A tryptophan on one of the target's strands is the most distinctive residue of this site, which also offers tyrosines, lysines and a loop bearing leucine, serine and proline. The target is a lactococcin 972 family bacteriocin from Actinomycetes, possibly a single domain of it, and the design is a helical minibinder of 65 residues.

Target sequence: MVVAVGLLAGAQVGAAGAWESAGMRTQYPSAGGTWEYGYYNLYLRSYYTVNKCHGSTVSKKIHGAYEKVARSIDTRGGKKSIAEIWTLNSPGLDGQYHYRVC

Starting binder: DEMSVIDKIDIAFENVFEELDLTPSEKAQLVVLFFLAEEGGAKIKSKKYRKIYNRIKKTIKKLFQ

In silico complex, binder last:
């Protein structure tokens, strides 16, 4: 059960067992740069820009019966890494968003 | 209950869209057209979109077997 959202690992996740909340969020990781993520315009999105090797990842789950992962390539400093998954919203949709430095 | 009807429709769109080179705008238009067509015979004038619509319906039918 994942009713509680764990923000402590530096990854951002939506509320468990409910519709994915719409809207992009912006954070400024301690590793540097700008991390933009969220569900917007029918895409789960994770975008990261930083002046070092980096990347981003999005995962989609539906009630644990379906899972898809989109992982960006390793991206040169100064360029935006892009991970996106197209999806309708639904009661069982759970999006998870990640960034990384290499 | 497992997956809802909406979840199956979503997966059908995803499967078809992965095989096509559609813009986000085109994907959004197809979603609207699909539900309008299913609601009461809305007109899909684009030959391209009608083919994709038929493909999505076929995929949904397969998922409900």
């Amino acid at each position: 059960m994942v009713v509680a959202v764990g923000l402590l690992a530096g990854a951002q996740v939506g509320a468990a067992g409910a519709w994915e909340s719409a809207g992009m969020r912006t954070q400024y990781p301690s590793a540097g740069g700008t991390w933009e993520y969220g569900y917007y315009n029918l895409y789960l999105r994770s975008y990261y820009t930083v002046n070092k090797c980096h990347g981003s990842t999005v995962s989609k789950k539906i009630h644990g019966a379906y899972e898809k992962v989109a992982r960006s390539i390793d991206t040169r400093g100064g360029k935006k890494s892009i991970a996106e998954i197209w999806t309708l919203n639904s009661p069982g949709l759970d999006g998870q968003y990640h960034y990384r430095v290499c | 209950d497992e997956m809802s009807v909406i979840d199956k429709i979503d997966i059908a769109f995803e499967n078809v869209f992965e095989e096509l080179d559609l813009t986000p705008s085109e994907k959004a238009q197809l979603v609207v057209l699909f539900f309008l067509a299913e609601e009461g015979g809305a007109k899909i004038k684009s030959k391209k979109y009608r083919k994709i619509y038929n493909r999505i319906k076929k995929t949904i039918k397969k998922l409900f077997q």

Every structure and every verdict on binding here is computed, not measured. Each step makes one or more replacements in the incumbent, the best design so far. Replacements always refer to the binder.

Problem: D10W and E14D both alter the binder's first helix. How does the variant compare with the starting design?

Solution: It ranks far worse. Binder Asp10 forms a salt bridge with target Lys60 and hydrogen bonds to Thr87 and the Leu88 backbone, while binder Glu14 pairs with target Lys60 and Lys68 and hydrogen bonds to Tyr66. The variant cannot be placed reliably. A bulky tryptophan plausibly disrupts the polar network at position 10, but its effect cannot be separated from that of the shorter acid.

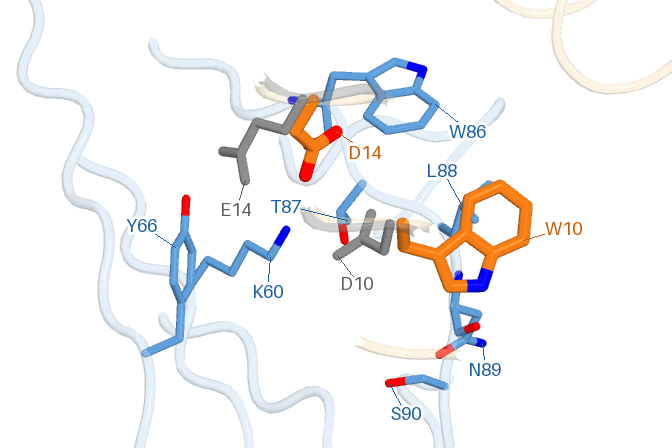
D10W and E14D near target Lys60, Tyr66, Thr87 and Leu88, with old side chains gray, new ones orange and target residues blue. The close-ups each come from a single predicted structure, whose polar contacts are dashed; only those that persist from model to model count as bonds in the text.

Problem: What happens with F17V in the first helix and K27L in the second?

Solution: Computed binding goes down sharply. Binder Phe17 and Lys27 both lie against target Trp86, and the lysine also hydrogen bonds to target Tyr43. Valine has less reach than phenylalanine, and leucine cannot make that bond. Either loss could matter, though there is no dependable model of the new complex to consult.

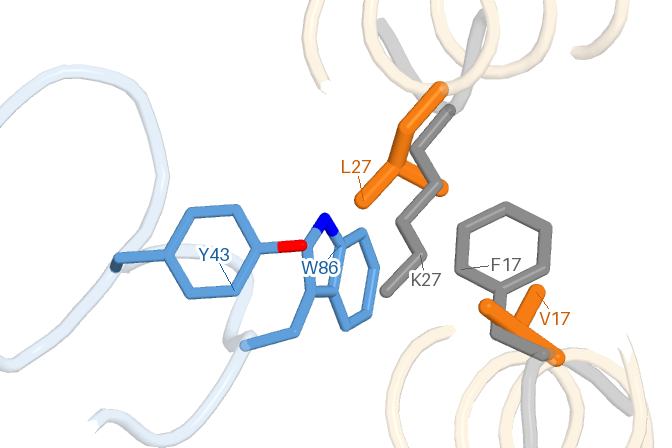
F17V and K27L beside target Tyr43 and Trp86.

Problem: N15K adds a positive charge to the first helix. What is the effect?

Solution: The replacement is predicted to be tolerated, ranking about level with the starting design, which stays the incumbent. Neither asparagine nor lysine keeps up a contact with the target, which probably explains the indifference.

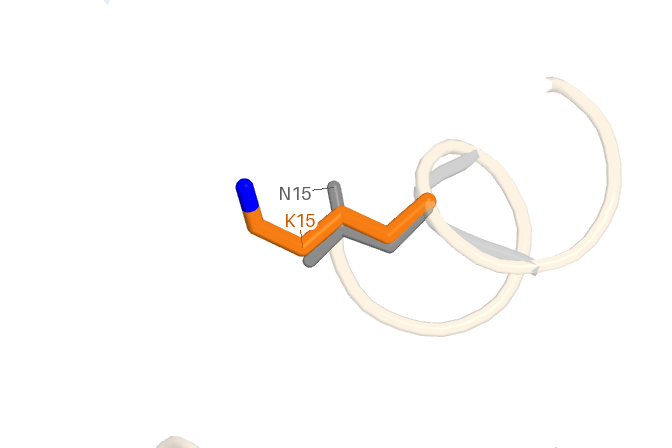
N15K on the binder, with no target residue close enough to draw.

Problem: How does the design fare with E2T in its opening loop and F13K in the first helix?

Solution: The pair is predicted to be severely damaging, and no trustworthy arrangement of the complex emerges. Binder Glu2 only grazes target His63, whereas binder Phe13 rests on target Trp86. Putting a charge into that hydrophobic contact is the likelier cause, although the step does not isolate it.

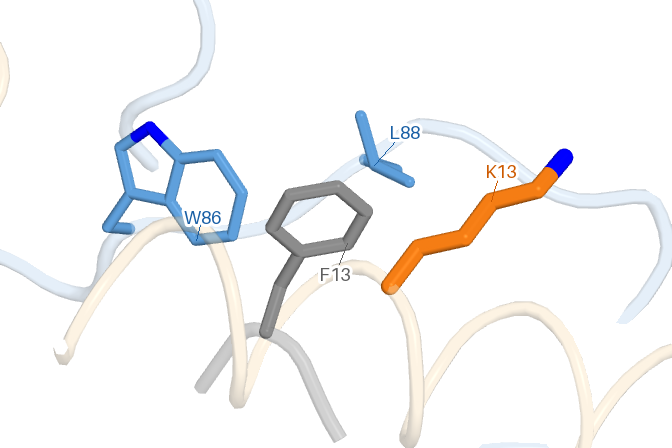
F13K with target Trp86 and Leu88.

Problem: V31M lengthens a side chain on the second helix. Does the ranking move?

Solution: The variant ranks worse. Binder Val31 sits against target Trp86 and Leu88, and with methionine the binder's placement becomes uncertain. Since both side chains are hydrophobic, shape is the probable difficulty: the space seems to suit a compact residue.

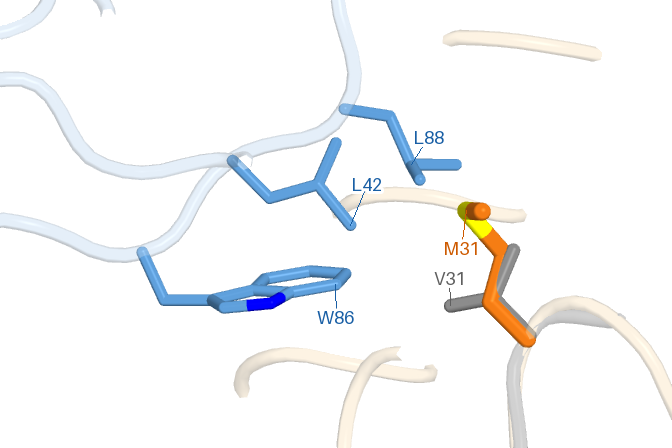
V31M among target Leu42, Trp86 and Leu88.

Problem: F13L trades an aromatic ring for a branched aliphatic side chain. What follows?

Solution: Computed binding is about unchanged, so the incumbent stays. Binder Leu13 keeps the contact with target Trp86 and adds Leu88. Elsewhere, binder Met3 reaches target Ile62, and binder Asp7 gains hydrogen bonds to target His63 and the Gly92 backbone, without lifting the rank. Position 13 apparently does not need a ring.

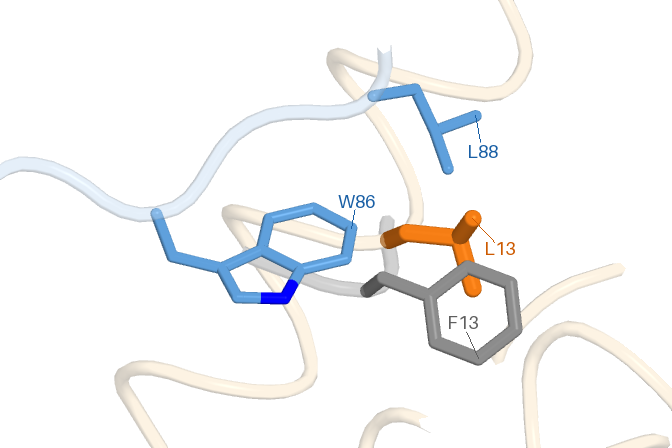
F13L next to target Trp86 and Leu88.

Problem: I9Y and V31W put a large aromatic residue on each helix. Where does this variant rank?

Solution: It ranks much worse. Binder Ile9 merely brushes target Leu88, while binder Val31 fits against both Leu88 and Trp86. The new contacts cannot be read with confidence, but crowding by tryptophan would agree with the V31M result. The tyrosine may contribute too.

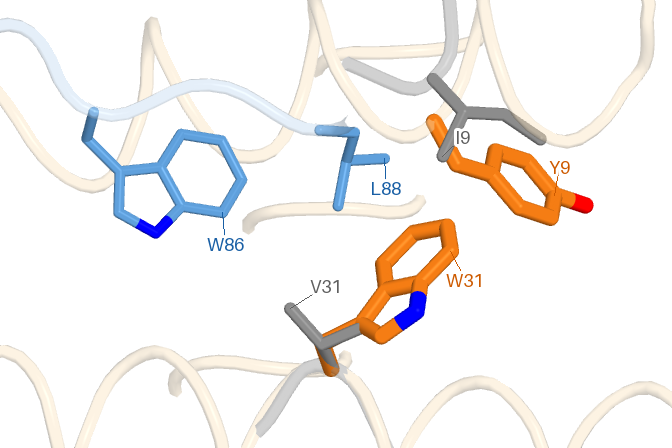
I9Y and V31W with target Trp86 and Leu88.

Problem: What does F17N, alone on the first helix, do?

Solution: It is predicted to impair binding and leaves the binder without a well-defined position. Phe17 lays a broad nonpolar face on target Trp86, which a small polar amide cannot imitate. As the only replacement here, it shows that position 17 matters, presumably through that packing.

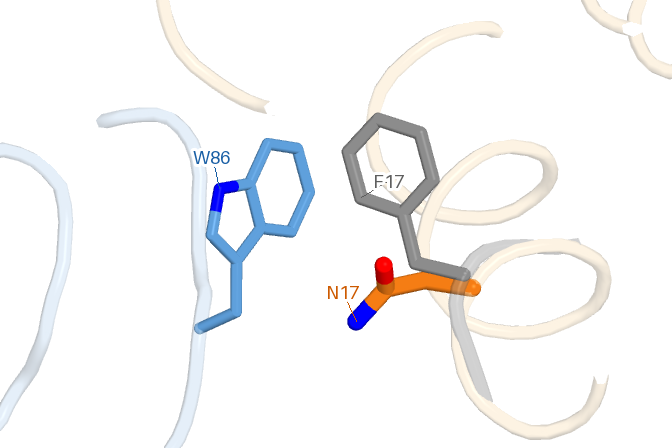
F17N beside target Trp86.

Problem: P24I and V31F both fall on the second helix. What is their joint effect?

Solution: Computed binding goes down steeply. In the incumbent, binder Pro24 meets target Tyr43, and binder Val31 meets target Trp86 and Leu88; the variant's contacts are unresolved. Another larger residue at position 31 accompanies another loss, which supports the crowding argument without clearing P24I.

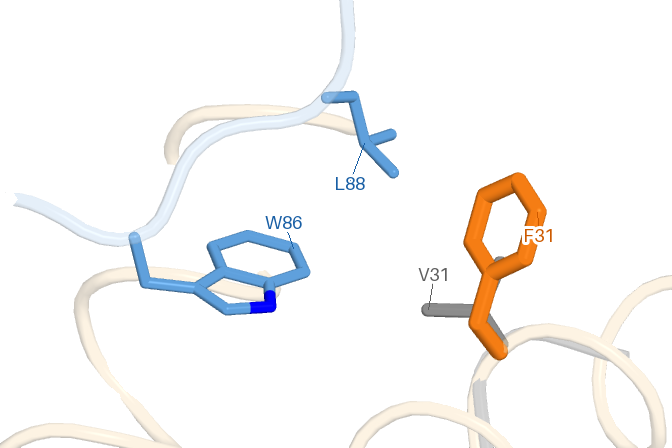
V31F near target Trp86 and Leu88.

Problem: How do M3R in the opening loop and D7T and E14D in the first helix fare together?

Solution: They are predicted to be highly damaging. Binder Met3 touches target Ala65, binder Asp7 lies on target Ile62 and hydrogen bonds to Ser90, and binder Glu14 bridges target Lys60 and Lys68. Adding an arginine and removing an acid may suit this lysine-bearing site poorly, but without a reliable structure or separate tests the blame cannot be assigned.

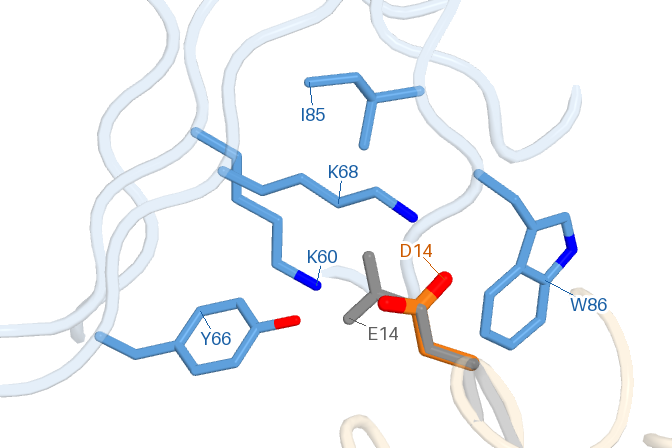
E14D with target Lys60, Tyr66, Lys68 and Trp86.

Problem: I6L, D10N and E18D are conservative replacements along the first helix. What do they do to the ranking?

Solution: The variant ranks far better and becomes the incumbent, carrying all three forward. Binder Ile6 hardly reaches target Asn89 and Ser90, but Leu6, branching farther from the backbone, settles against target Trp19, Ser90 and Pro91. Binder Asn10 exchanges the salt bridge to target Lys60 for a hydrogen bond, keeps its links to Thr87 and Leu88, and adds a hydrogen bond to Ser90 and packing on Ile62. An amide both donates and accepts hydrogen bonds, which may suit this loop. Binder Asp18 preserves the salt bridge to target Lys68.

Elsewhere, binder Met3 gains contact with target His63 and binder Asp7 bonds to the target's Gly92 backbone, while binder Lys27 loses its bond to target Tyr43. The contacts point to positions 6 and 10, but no single replacement can be credited.

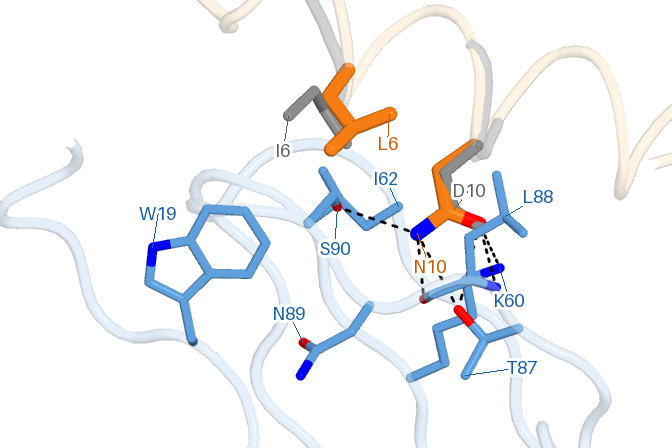
I6L and D10N with target Trp19, Lys60, Ile62, Thr87, Leu88 and Ser90.

Problem: What comes of P24I, K27I and L36M, all on the second helix of the new incumbent?

Solution: The set is predicted to impair binding. Binder Ile24 only skims target Tyr43, where proline packs properly, though binder Ile27 still meets target Trp86. Binder Met36 gives up the leucine's contact with target Met1, and binder Phe13 comes away from Trp86. Looser packing overall is a reasonable explanation.

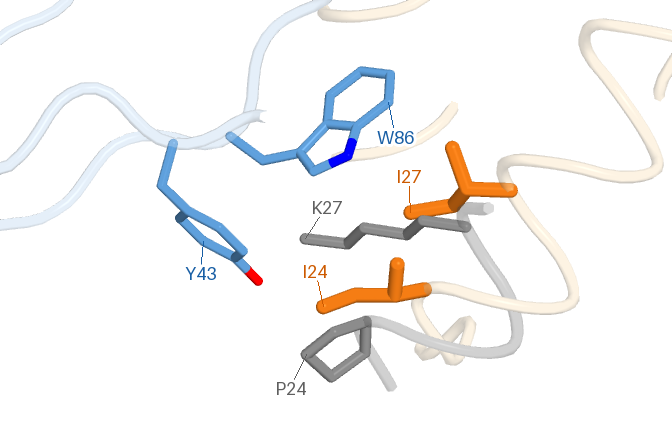
P24I and K27I beside target Tyr43 and Trp86.

Problem: M3H changes the opening loop, and F35Y adds a hydroxyl to the second helix. How does the pair compare?

Solution: It ranks worse, and the binder shifts on the target. Position 3 moves from target His63 to Pro91, and position 35 from target Leu8 to Ala4. Binder Glu14 gains a hydrogen bond to the target's Leu88 backbone, and binder Asp18 engages target Tyr66. However, binder Asn10 loses its bonds to target Lys60 and Thr87, and binder Phe13 leaves target Trp86. Those central losses seem to outweigh the gains.

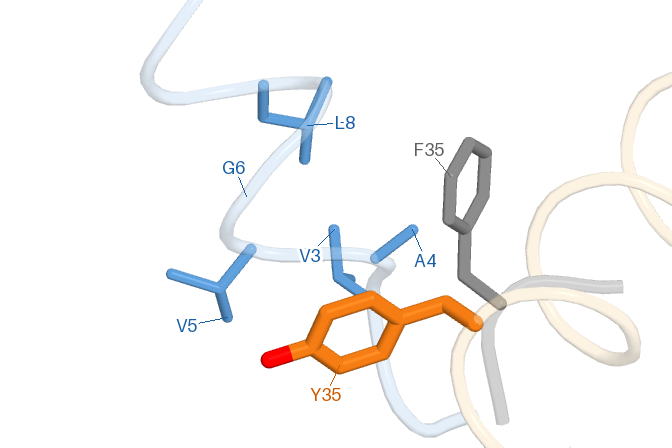
F35Y near target Val3, Ala4, Val5 and Leu8.

Problem: What if M3H is combined with D1F, at the tip of the same loop?

Solution: Computed binding goes down. Binder Asp1 lightly touches target His63 and binder Met3 leans on it, whereas neither new residue holds a lasting contact. Both variants containing M3H lose ground, suggesting that the methionine is useful, but M3H is never tested alone.

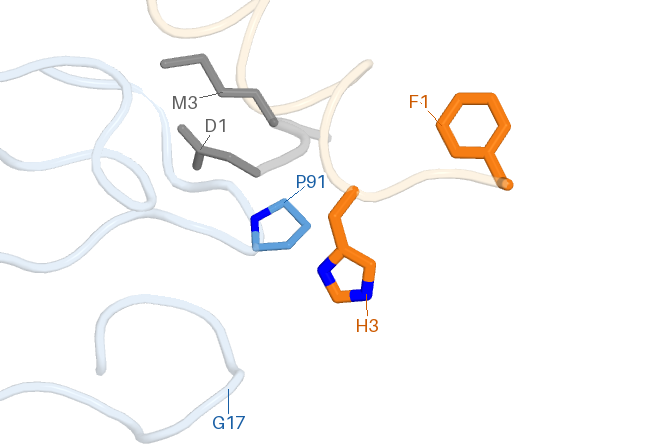
D1F and M3H with target Gly17 and Pro91.

Problem: E14D and N15K now come together on the first helix. What is the outcome?

Solution: The pair is predicted to be advantageous, and both enter the incumbent. Binder Asp14 keeps the salt bridge to target Lys60 and the packing on Tyr66, loses Lys68, and gains a hydrogen bond to Tyr66. Binder Asn15 has a marginal contact with that tyrosine, and Lys15 has no persistent partner. The aspartate therefore looks the likelier contributor, though N15K was neutral only in an earlier background. E14D also appears in two much poorer variants, a reminder that a combination's result need not apply to each member.

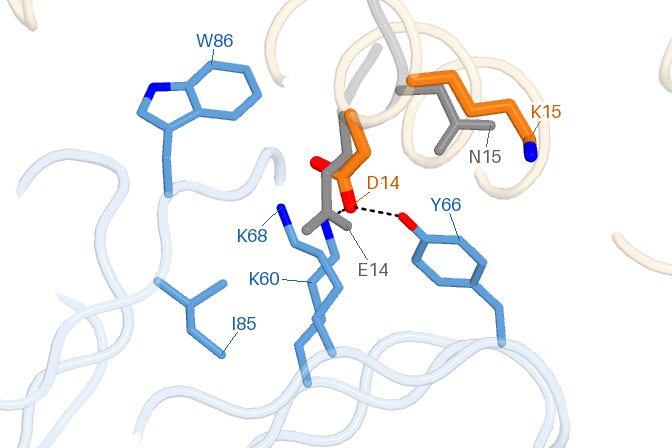
E14D and N15K near target Lys60, Tyr66 and Lys68.

Problem: F13M puts a flexible, sulfur-containing side chain on the first helix. How does the design respond?

Solution: The replacement is predicted to improve binding and is kept. Binder Met13 touches target Trp86 and Leu88, just as Phe13 does by this stage. Binder Asp14 gains a salt bridge to target Lys68 and contact with Trp86, binder Leu6 gains packing on target Ser90, and binder Val31 loses Trp86. Methionine's flexibility may let the helix seat better, since its own partners do not explain the gain.

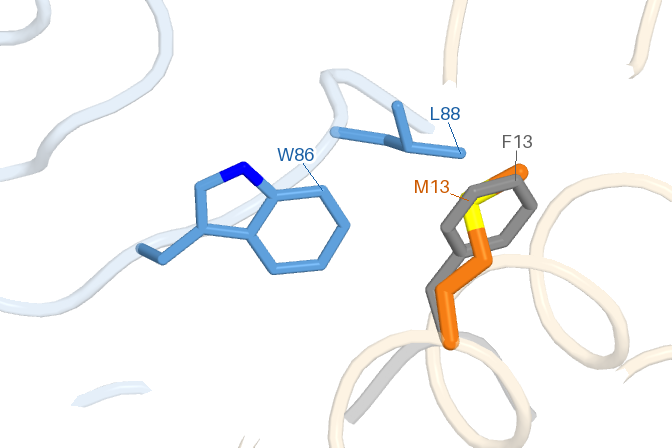
F13M against target Trp86 and Leu88.

Problem: What results from D14S in the first helix, L22A in the connecting loop and V31T in the second helix?

Solution: The combination is predicted to be tolerated, with about the same rank, and is not carried forward. Binder Ser14 gives up the salt bridges but hydrogen bonds to target Lys60 and still rests on Tyr66. Position 22 stays clear of the target, and binder Thr31, similar in size to valine, touches target Leu42 instead of Leu88. Binder Asp7 gains contacts with target His63 and Pro91. These may offset the other losses, as binder Asp1, Asn10 and Met13 lose links to target His63, Lys60 and Leu88, respectively.

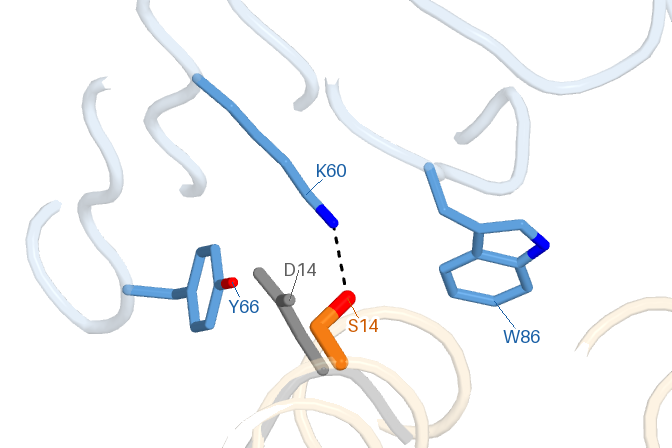
D14S with target Lys60, Tyr66 and Trp86.

The best design overall carries I6L, D10N, F13M, E14D, N15K and E18D. It ranks far better than the start, and its interface is predicted with confidence.

Final binder: DEMSVLDKINIAMDKVFDELDLTPSEKAQLVVLFFLAEEGGAKIKSKKYRKIYNRIKKTIKKLFQ

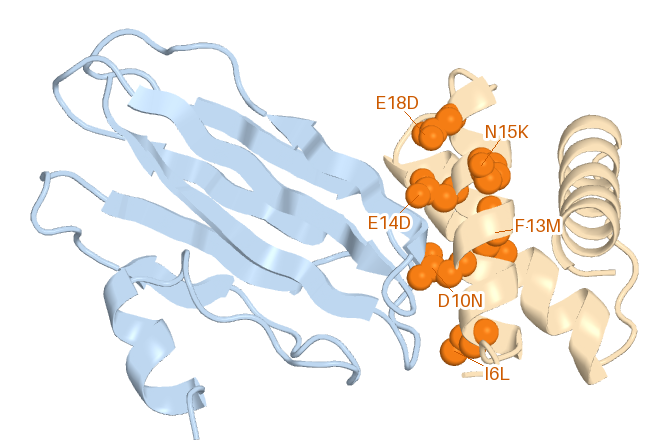
The whole final complex, with the target pale blue, the binder pale orange and side chains that differ from the start as orange spheres.

The predictions favor a binder whose first helix carries most of the interface, with nonpolar cover for target Trp86 and Leu88. At binder position 13, methionine does best, and leucine is about equal to phenylalanine. Position 17 favors phenylalanine, and position 31 a compact residue such as valine. Binder Pro24 and Lys27 add packing against target Tyr43 and Trp86.

Along the target loop from Thr87 to Gly92, the favored design presents leucine at 6, aspartate at 7 and asparagine at 10, with binder Met3 nearby on target His63. Facing target Lys60, Tyr66 and Lys68, it has short acids at 14 and 18, although serine at 14 is tolerated in one combination.

The predictions argue most directly against asparagine at 17 and methionine at 31. With less certainty, because the evidence comes from combined replacements, they also discourage aromatic residues at 31, tryptophan at 10, lysine at 13, histidine at 3 and isoleucine at 24.